An arginine at the end of a helix, with a phenylalanine beside it, marked the site on this N-acetyltransferase from Chloroflexota where a 94-residue minibinder was docked. Nothing here was measured; all structures and binding effects were computational predictions.

Target: MANKPLTLRPYTPADQPACLAIFESNTPKYFHPTERLDFEQFLEKLPCPFFVVEMQEQIVGCGGYGTKPEGIIVLVWGMVHRNLHRQGIGTFLLQERIKIILQKTLATRVIVHTSQHSQDFFIRFGFRQTDFKPNYYAPGLHCVEMELALHSE

Starting binder: DEEEEEMTEEEIQVLVRVAEELLAEAEEAEAKAKEKAAKKIRRLRRRIMRLIRKILGDEDLSRRERTRYAKRLFKTQIQLYRVLIKAANERAAA

Folding the sequences together gives this model.
């Protein structure tokens, strides 16, 4: 079976329907439905760099990064269509975002707020849990804060 | 849950493909870099090539072992990206 190429490109407003469909495919397990309004407002304001992943001219994932005070970089709204999990799309999205962060910022660490269901993915790439907020998004849907150091000696 | 999940074959292959693209970029940068930076780039390129050969060529490795090598590959890619960016900035500043 031939490997299908993935590309990352900047989000444009024309991508909103596809990104919302990806969000919906990940509810309620990874996102609570009430977060849809938050994501819509994020896409409308576009306060930080945001990207889509294409496979065979279809948008299959999306995600961005933002700057918090003190020069901390945070990964935001990272998601892959529910039916396409575990096929390397999330890995590609993470690798490409880190490349851009290293090119565009002076950050030495990256944080993410994710659910308990995605925690193992980030652990595989060297993130470590730094905080835990039970039922933060909804009953049974917890917020896990995780951190990756971008430097090593 | 403290369970460490193995990467799927597809995840490992994507990680390797991104690393191979980085190697091509790094080869070009090595040729343009000053001696000290070129040596660092060469060392990291060689490490990445060895990791890729291990991941792709050793049929006796378990998925768990291949995941461990893939994690090391990911970390080494970050190191190489940093060196490439520094080398490019040094050239632009000259």
């Amino acid at each position: 079976m031939a490997n299908k190429p993935l590309t990352l490109r900047p989000y444009t407003p024309a991508d909103q329907p596809a990104c919302l469909a990806i969000f919906e495919s990940n509810t309620p397990k990874y996102f609570h439905p009430t977060e849809r309004l938050d994501f819509e407002q994020f896409l409308e304001k576009l306060p930080c760099p945001f990207f889509v992943v294409e496979m065979q001219e279809q948008i299959v994932g999306c995600g961005g990064y933002g700057t918090k005070p003190e020069g901390i970089i945070v990964l935001v709204w990272g998601m892959v269509h529910r039916n396409l999990h575990r096929q390397g799309i999330g890995t590609f999205l993470l690798q490409e975002r880190i490349k851009i962060i290293l090119q565009k910022t002076l950050a030495t660490r990256v944080i993410v707020h994710t659910s308990q269901h995605s925690q193992d993915f980030f652990i595989r790439f060297g993130f470590r849990q730094t905080d835990f907020k039970p039922n933060y998004y909804a009953p049974g849907l917890h917020c896990v804060e995780m951190e990756l150091a971008l430097h090593s000696e | 849950d403290e369970e460490e999940e193995e990467m799927t074959e597809e995840e490992i292959q994507v990680l390797v493909r991104v690393a191979e693209e980085l190697l091509a970029e790094a080869e070009e940068a090595e040729a343009k870099a000053k001696e000290k930076a070129a040596k660092k780039i060469r060392r990291l390129r060689r490490r990445i090539m060895r990791l890729i050969r291990k991941i792709l060529g050793d049929e006796d490795l378990s998925r768990r072992e291949r995941t461990r090598y893939a994690k090391r590959l990911f970390k080494t890619q970050i190191q190489l990206y940093r060196v490439l960016i520094k080398a490019a900035n040094e050239r632009a500043a000259a």

That pair was the target's R124 and F125. The binder laid its N-terminal loop and first helix across them and the target's R86–G88 loop, while its third helix ran along the target's Q95–Q103. A script chose the edits, each time starting from the running best.

The first variant combined E11K and K71E. In the first helix, E11 had formed salt bridges with the target's R86 and R124; in the third, K71 had rested against R124. The binding prediction was a large loss, with no reliable pose. A lysine facing two arginines was a plausible cause, though the charge reversals were not separated.

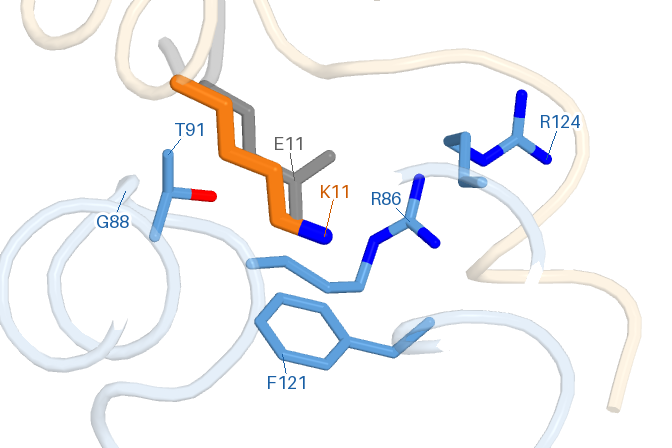
E11K near the target's R86 and R124, with the old side chain gray, the new one orange and target residues blue. In every panel, a dashed line is a polar contact in that particular model; the description keeps to bonds found in a majority of the models.

E11Y changed the same glutamate, alongside R17N, where the first-helix arginine had touched the target's N3. The predicted effect on binding was strongly detrimental, and the complex could not be modelled with confidence. Tyrosine has no charge to offer the arginines, but R17N may have contributed.

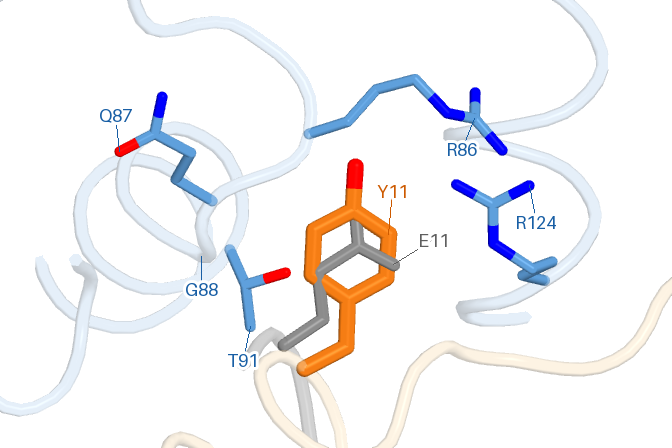
E11Y beside the target's R86, G88 and R124.

E11W came with V14S, one turn along, where valine had packed against the target's G88 and F92. Predicted binding was lower. The tryptophan lay on the target's R124 and F125, and the serine met G88 and T91. The salt bridges, the F92 contact and two hydrogen bonds from the binder's loop to R86 were gone, which the new packing apparently could not offset.

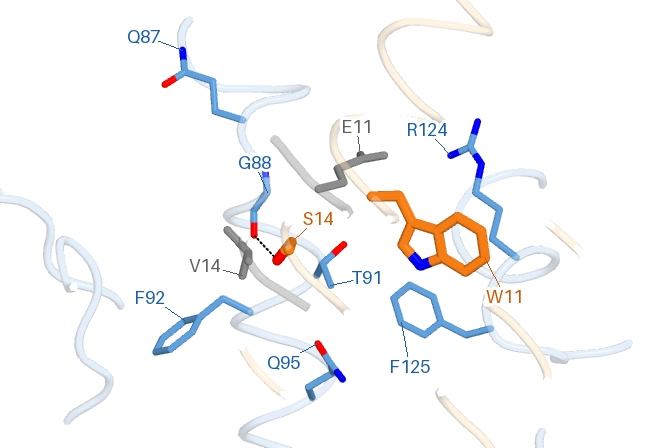
E11W and V14S among the target's G88, T91, F92, R124 and F125.

E11L was paired with F74M, replacing a third-helix ring that had sat against the target's Q95, I98 and F125. With both included, the binder was expected to fall far short of the running best. No dependable pose emerged, and either the missing charge or the missing ring could have been responsible.

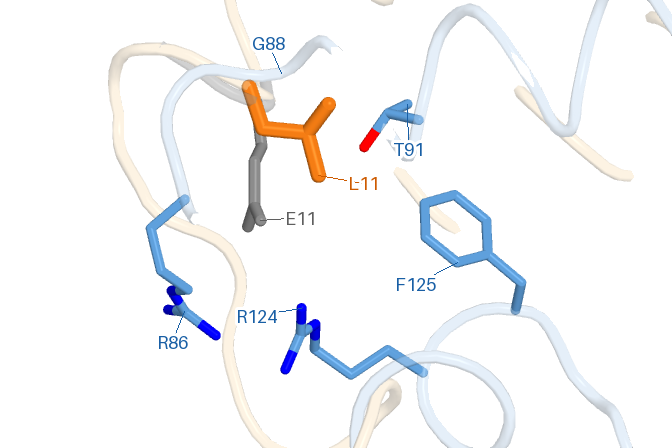
E11L, overlaid on the earlier pose, near the target's R86 and R124.

M7R and E10L replaced a loop methionine lying on the target's R124 and F125 and a first-helix glutamate touching its Q87. The computed consequence was a large loss, without a trustworthy pose. An arginine at position 7 may have been repelled by R124, although E10L was not tested alone.

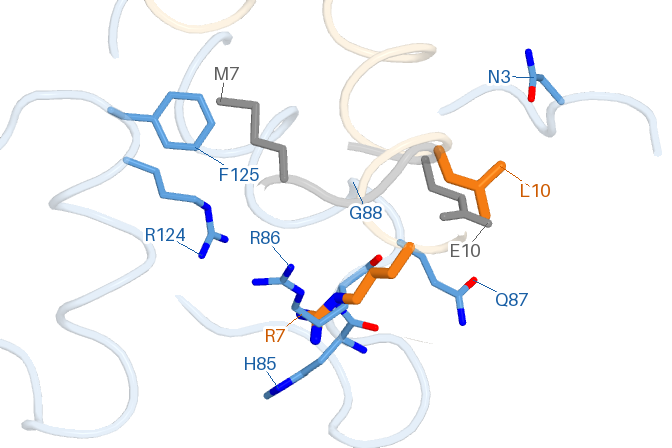
M7R and E10L, overlaid on the earlier pose, near the target's Q87, R124 and F125.

M7F and F74D changed two residues that had both touched the target's F125. The binding prediction dropped steeply, and the binder could not be placed with confidence. Burying aspartate against the target's I98 and F125 would be costly, making F74D the likelier culprit.

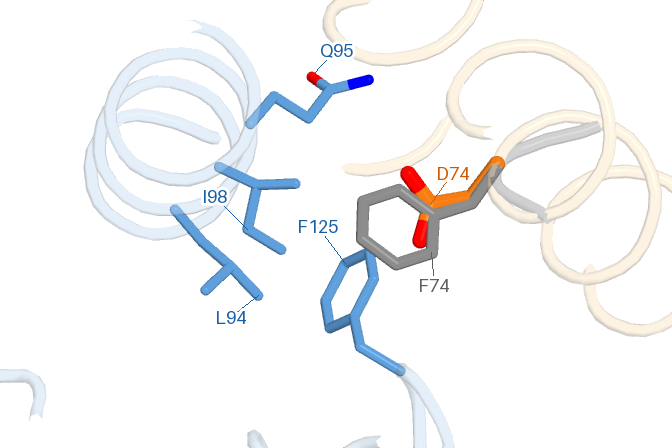
F74D, overlaid on the earlier pose, facing the target's L94, I98 and F125.

Y81H altered a third-helix tyrosine lying against the target's K99 and L102. The predicted effect was favorable, and this became the running best. Histidine kept both contacts. Elsewhere, the binder's E4 gained a backbone hydrogen bond to the target's R124, and F74 lost touch with the target's I98. These shifts did not clearly explain the gain.

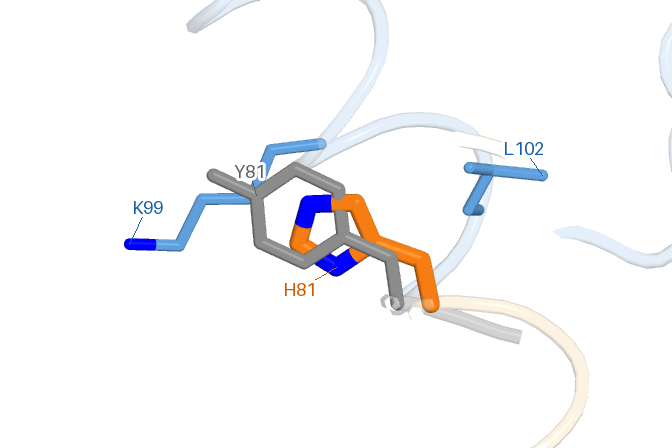
Y81H against the target's K99 and L102.

M7F returned with K71R; the methionine had covered the target's R124 and F125, and the lysine had touched R124. Predicted binding was higher, and both edits were carried forward. F7 kept the methionine's partners, while R71 hydrogen-bonded to the backbone of R124 and packed on F125. The binder's F74 reached the target's L148, though E11 now bridged only to R124. Closer enclosure of F125 probably helped, but neither edit could be credited alone.

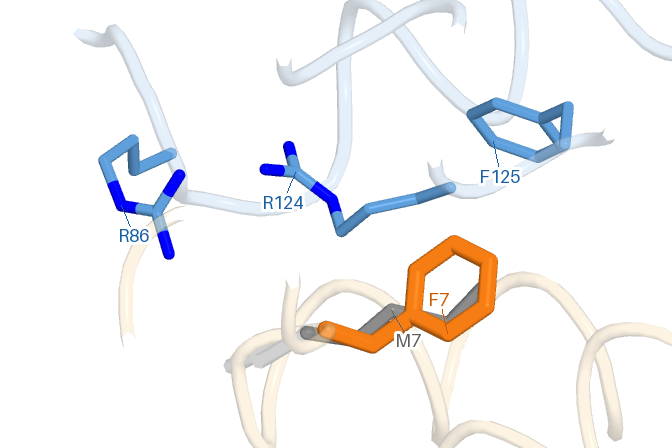
M7F beside the target's R86, R124 and F125.

E11P and R71Q replaced the salt-bridge partner of the target's R124 and the arginine bonded to its backbone. This binder was expected to underperform the running best by a wide margin. Q71 hydrogen-bonded to the backbone of the target's I123 and R124 but left F125, and P11 touched only G88. The binder's T8 also let go of the target's R86. I suspected the proline, which removed the charge and could have distorted the helix.

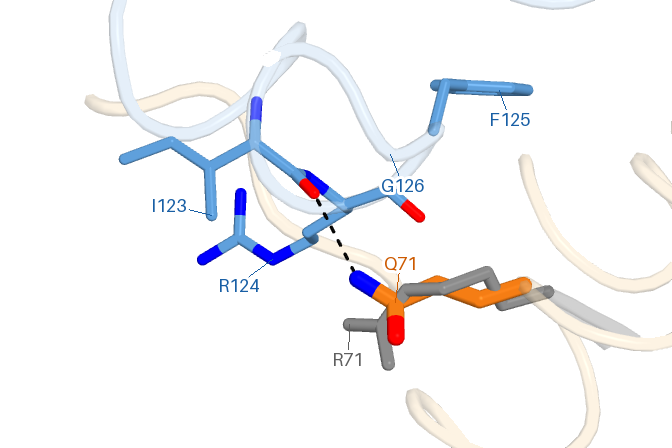
R71Q near the target's I123, R124 and F125.

E5F changed a loop glutamate touching the target's I123 and close to its D120, while V18L changed a first-helix valine on the target's F92 and Q95. The computed result was a gain, giving a new running best. F5 packed on D120 and I123, and L18 kept the valine's partners, although the binder's E25 lost its salt bridge to the target's K99. Relief of like-charge repulsion, fuller packing or both could have accounted for it.

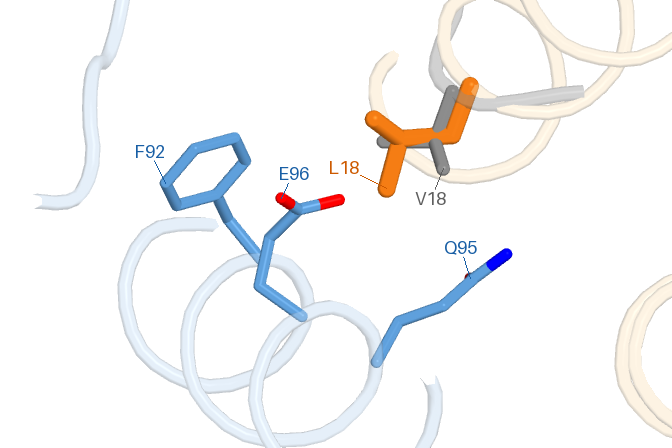
V18L against the target's F92, Q95 and E96.

E4A trimmed a loop residue that had only grazed the target's D120 and R124. The binding prediction was essentially unchanged, and the edit was not kept. Alanine touched D120 and made a backbone hydrogen bond to R124, suggesting that the glutamate side chain had contributed little.

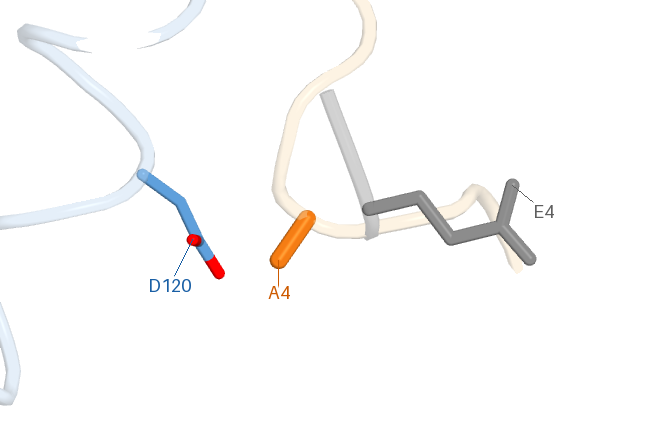
E4A next to the target's D120.

F74L replaced the ring that by then contacted the target's Q95, I98, F125 and L148. The predicted effect was detrimental. Leucine held Q95 and F125 but reached neither I98 nor L148, and the binder's Q77 lost its hydrogen bond to Q95. As a lone edit, it suggested that this pocket needed the size or flat shape of the ring as well as its hydrophobicity.

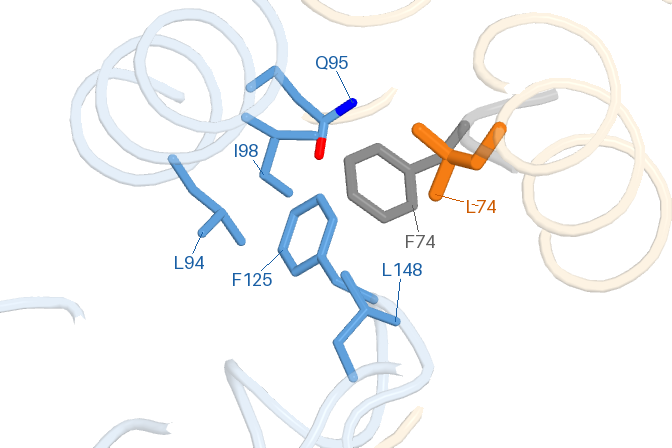
F74L among the target's Q95, I98, F125 and L148.

R71L was combined with I85V. The arginine had engaged the target's R124 backbone and F125, and the third-helix isoleucine its L102 and Q103. Predicted binding held about steady, and neither edit was retained. L71 still packed on F125 without the hydrogen bond, and V85 kept only Q103, so both lost contacts looked dispensable in this setting.

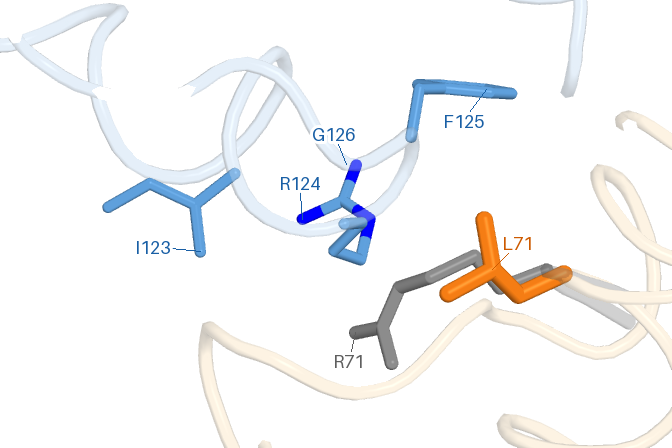
R71L beside the target's R124 and F125.

E3D altered a loop residue brushing the target's R86, and R82A a third-helix arginine that had lain on the target's L102 and hydrogen-bonded to its L150 backbone. The pair was expected to track the running best closely and was left behind. D3 made no stable contact and A82 scarcely reached L102, implying that neither original side chain bore much load.

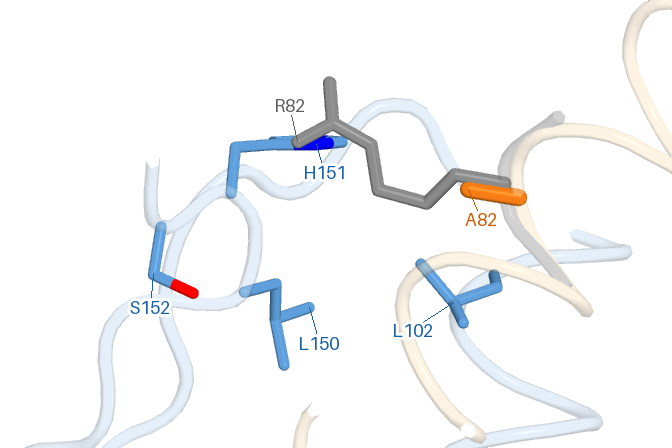
R82A near the target's L102, L150 and H151.

F7Q replaced the loop ring covering the target's R124 and F125. The computed consequence was a loss. Glutamine stayed against R124 but gave up F125, and small contact gains elsewhere did not compensate. Position 7 seemed to need a nonpolar surface reaching that target ring.

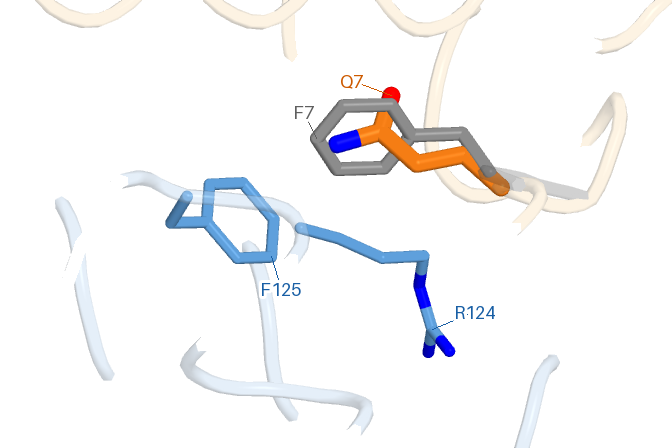
F7Q next to the target's R124 and F125.

E11K was revisited with F74V, changing the partner of the target's R124 and the ring between its Q95, I98, F125 and L148. The binding prediction was a large loss, with no credible pose. A like charge near R124 and an underfilled pocket would both have fitted the earlier results.

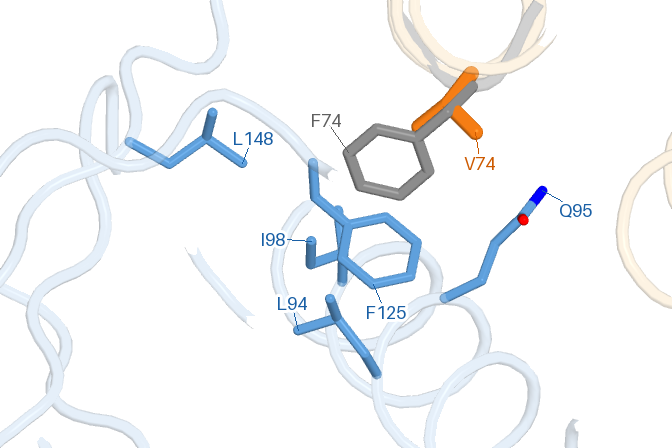
F74V, overlaid on the earlier pose, among the target's I98, F125 and L148.

Q77M changed a third-helix glutamine hydrogen-bonded to the target's Q95. The predicted effect was neutral, so the running best stood. Methionine packed against Q95 instead, apparently an even trade.

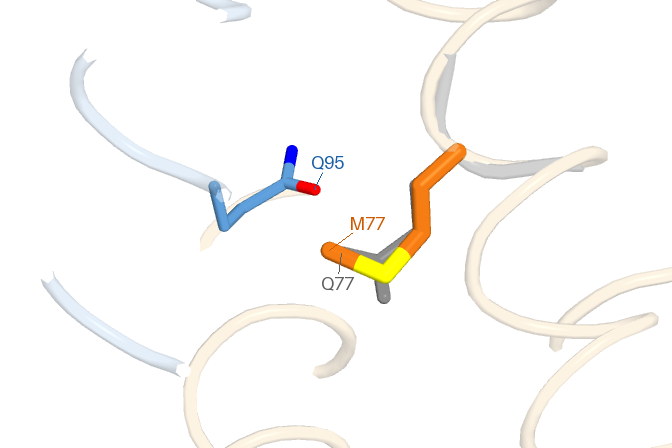
Q77M against the target's Q95.

The best design overall carried E5F, M7F, V18L, K71R and Y81H. It was predicted to bind far better than the start, with a confidently modelled interface.

Final binder: DEEEFEFTEEEIQVLVRLAEELLAEAEEAEAKAKEKAAKKIRRLRRRIMRLIRKILGDEDLSRRERTRYARRLFKTQIQLHRVLIKAANERAAA

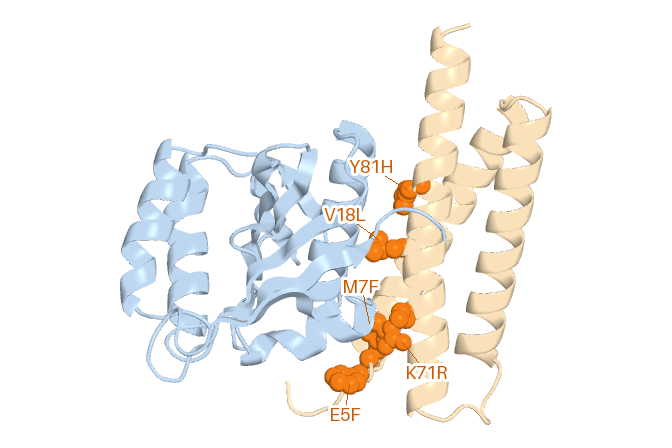
The final complex, with the target pale blue, the binder pale orange and the changed side chains as orange spheres.

The predictions favored a binder built around the target's R124 and F125. The clearest preferences were phenylalanine at binder position 74, filling the space by the target's I98, F125 and L148, and a nonpolar residue such as phenylalanine at 7, covering R124 and F125. Glutamate at 11, paired with R124, also looked important: every variant replacing it fared worse, though each carried a second edit.

Histidine was favored over tyrosine at binder position 81. Phenylalanine at 5 and leucine at 18 were supported only as a pair. At 71, arginine or leucine could lie against the target's F125, while positions 3, 4, 77, 82 and 85 tolerated the substitutions tried. The predictions argued against a smaller or charged residue at 74, a polar one at 7, and giving up the negative charge at 11.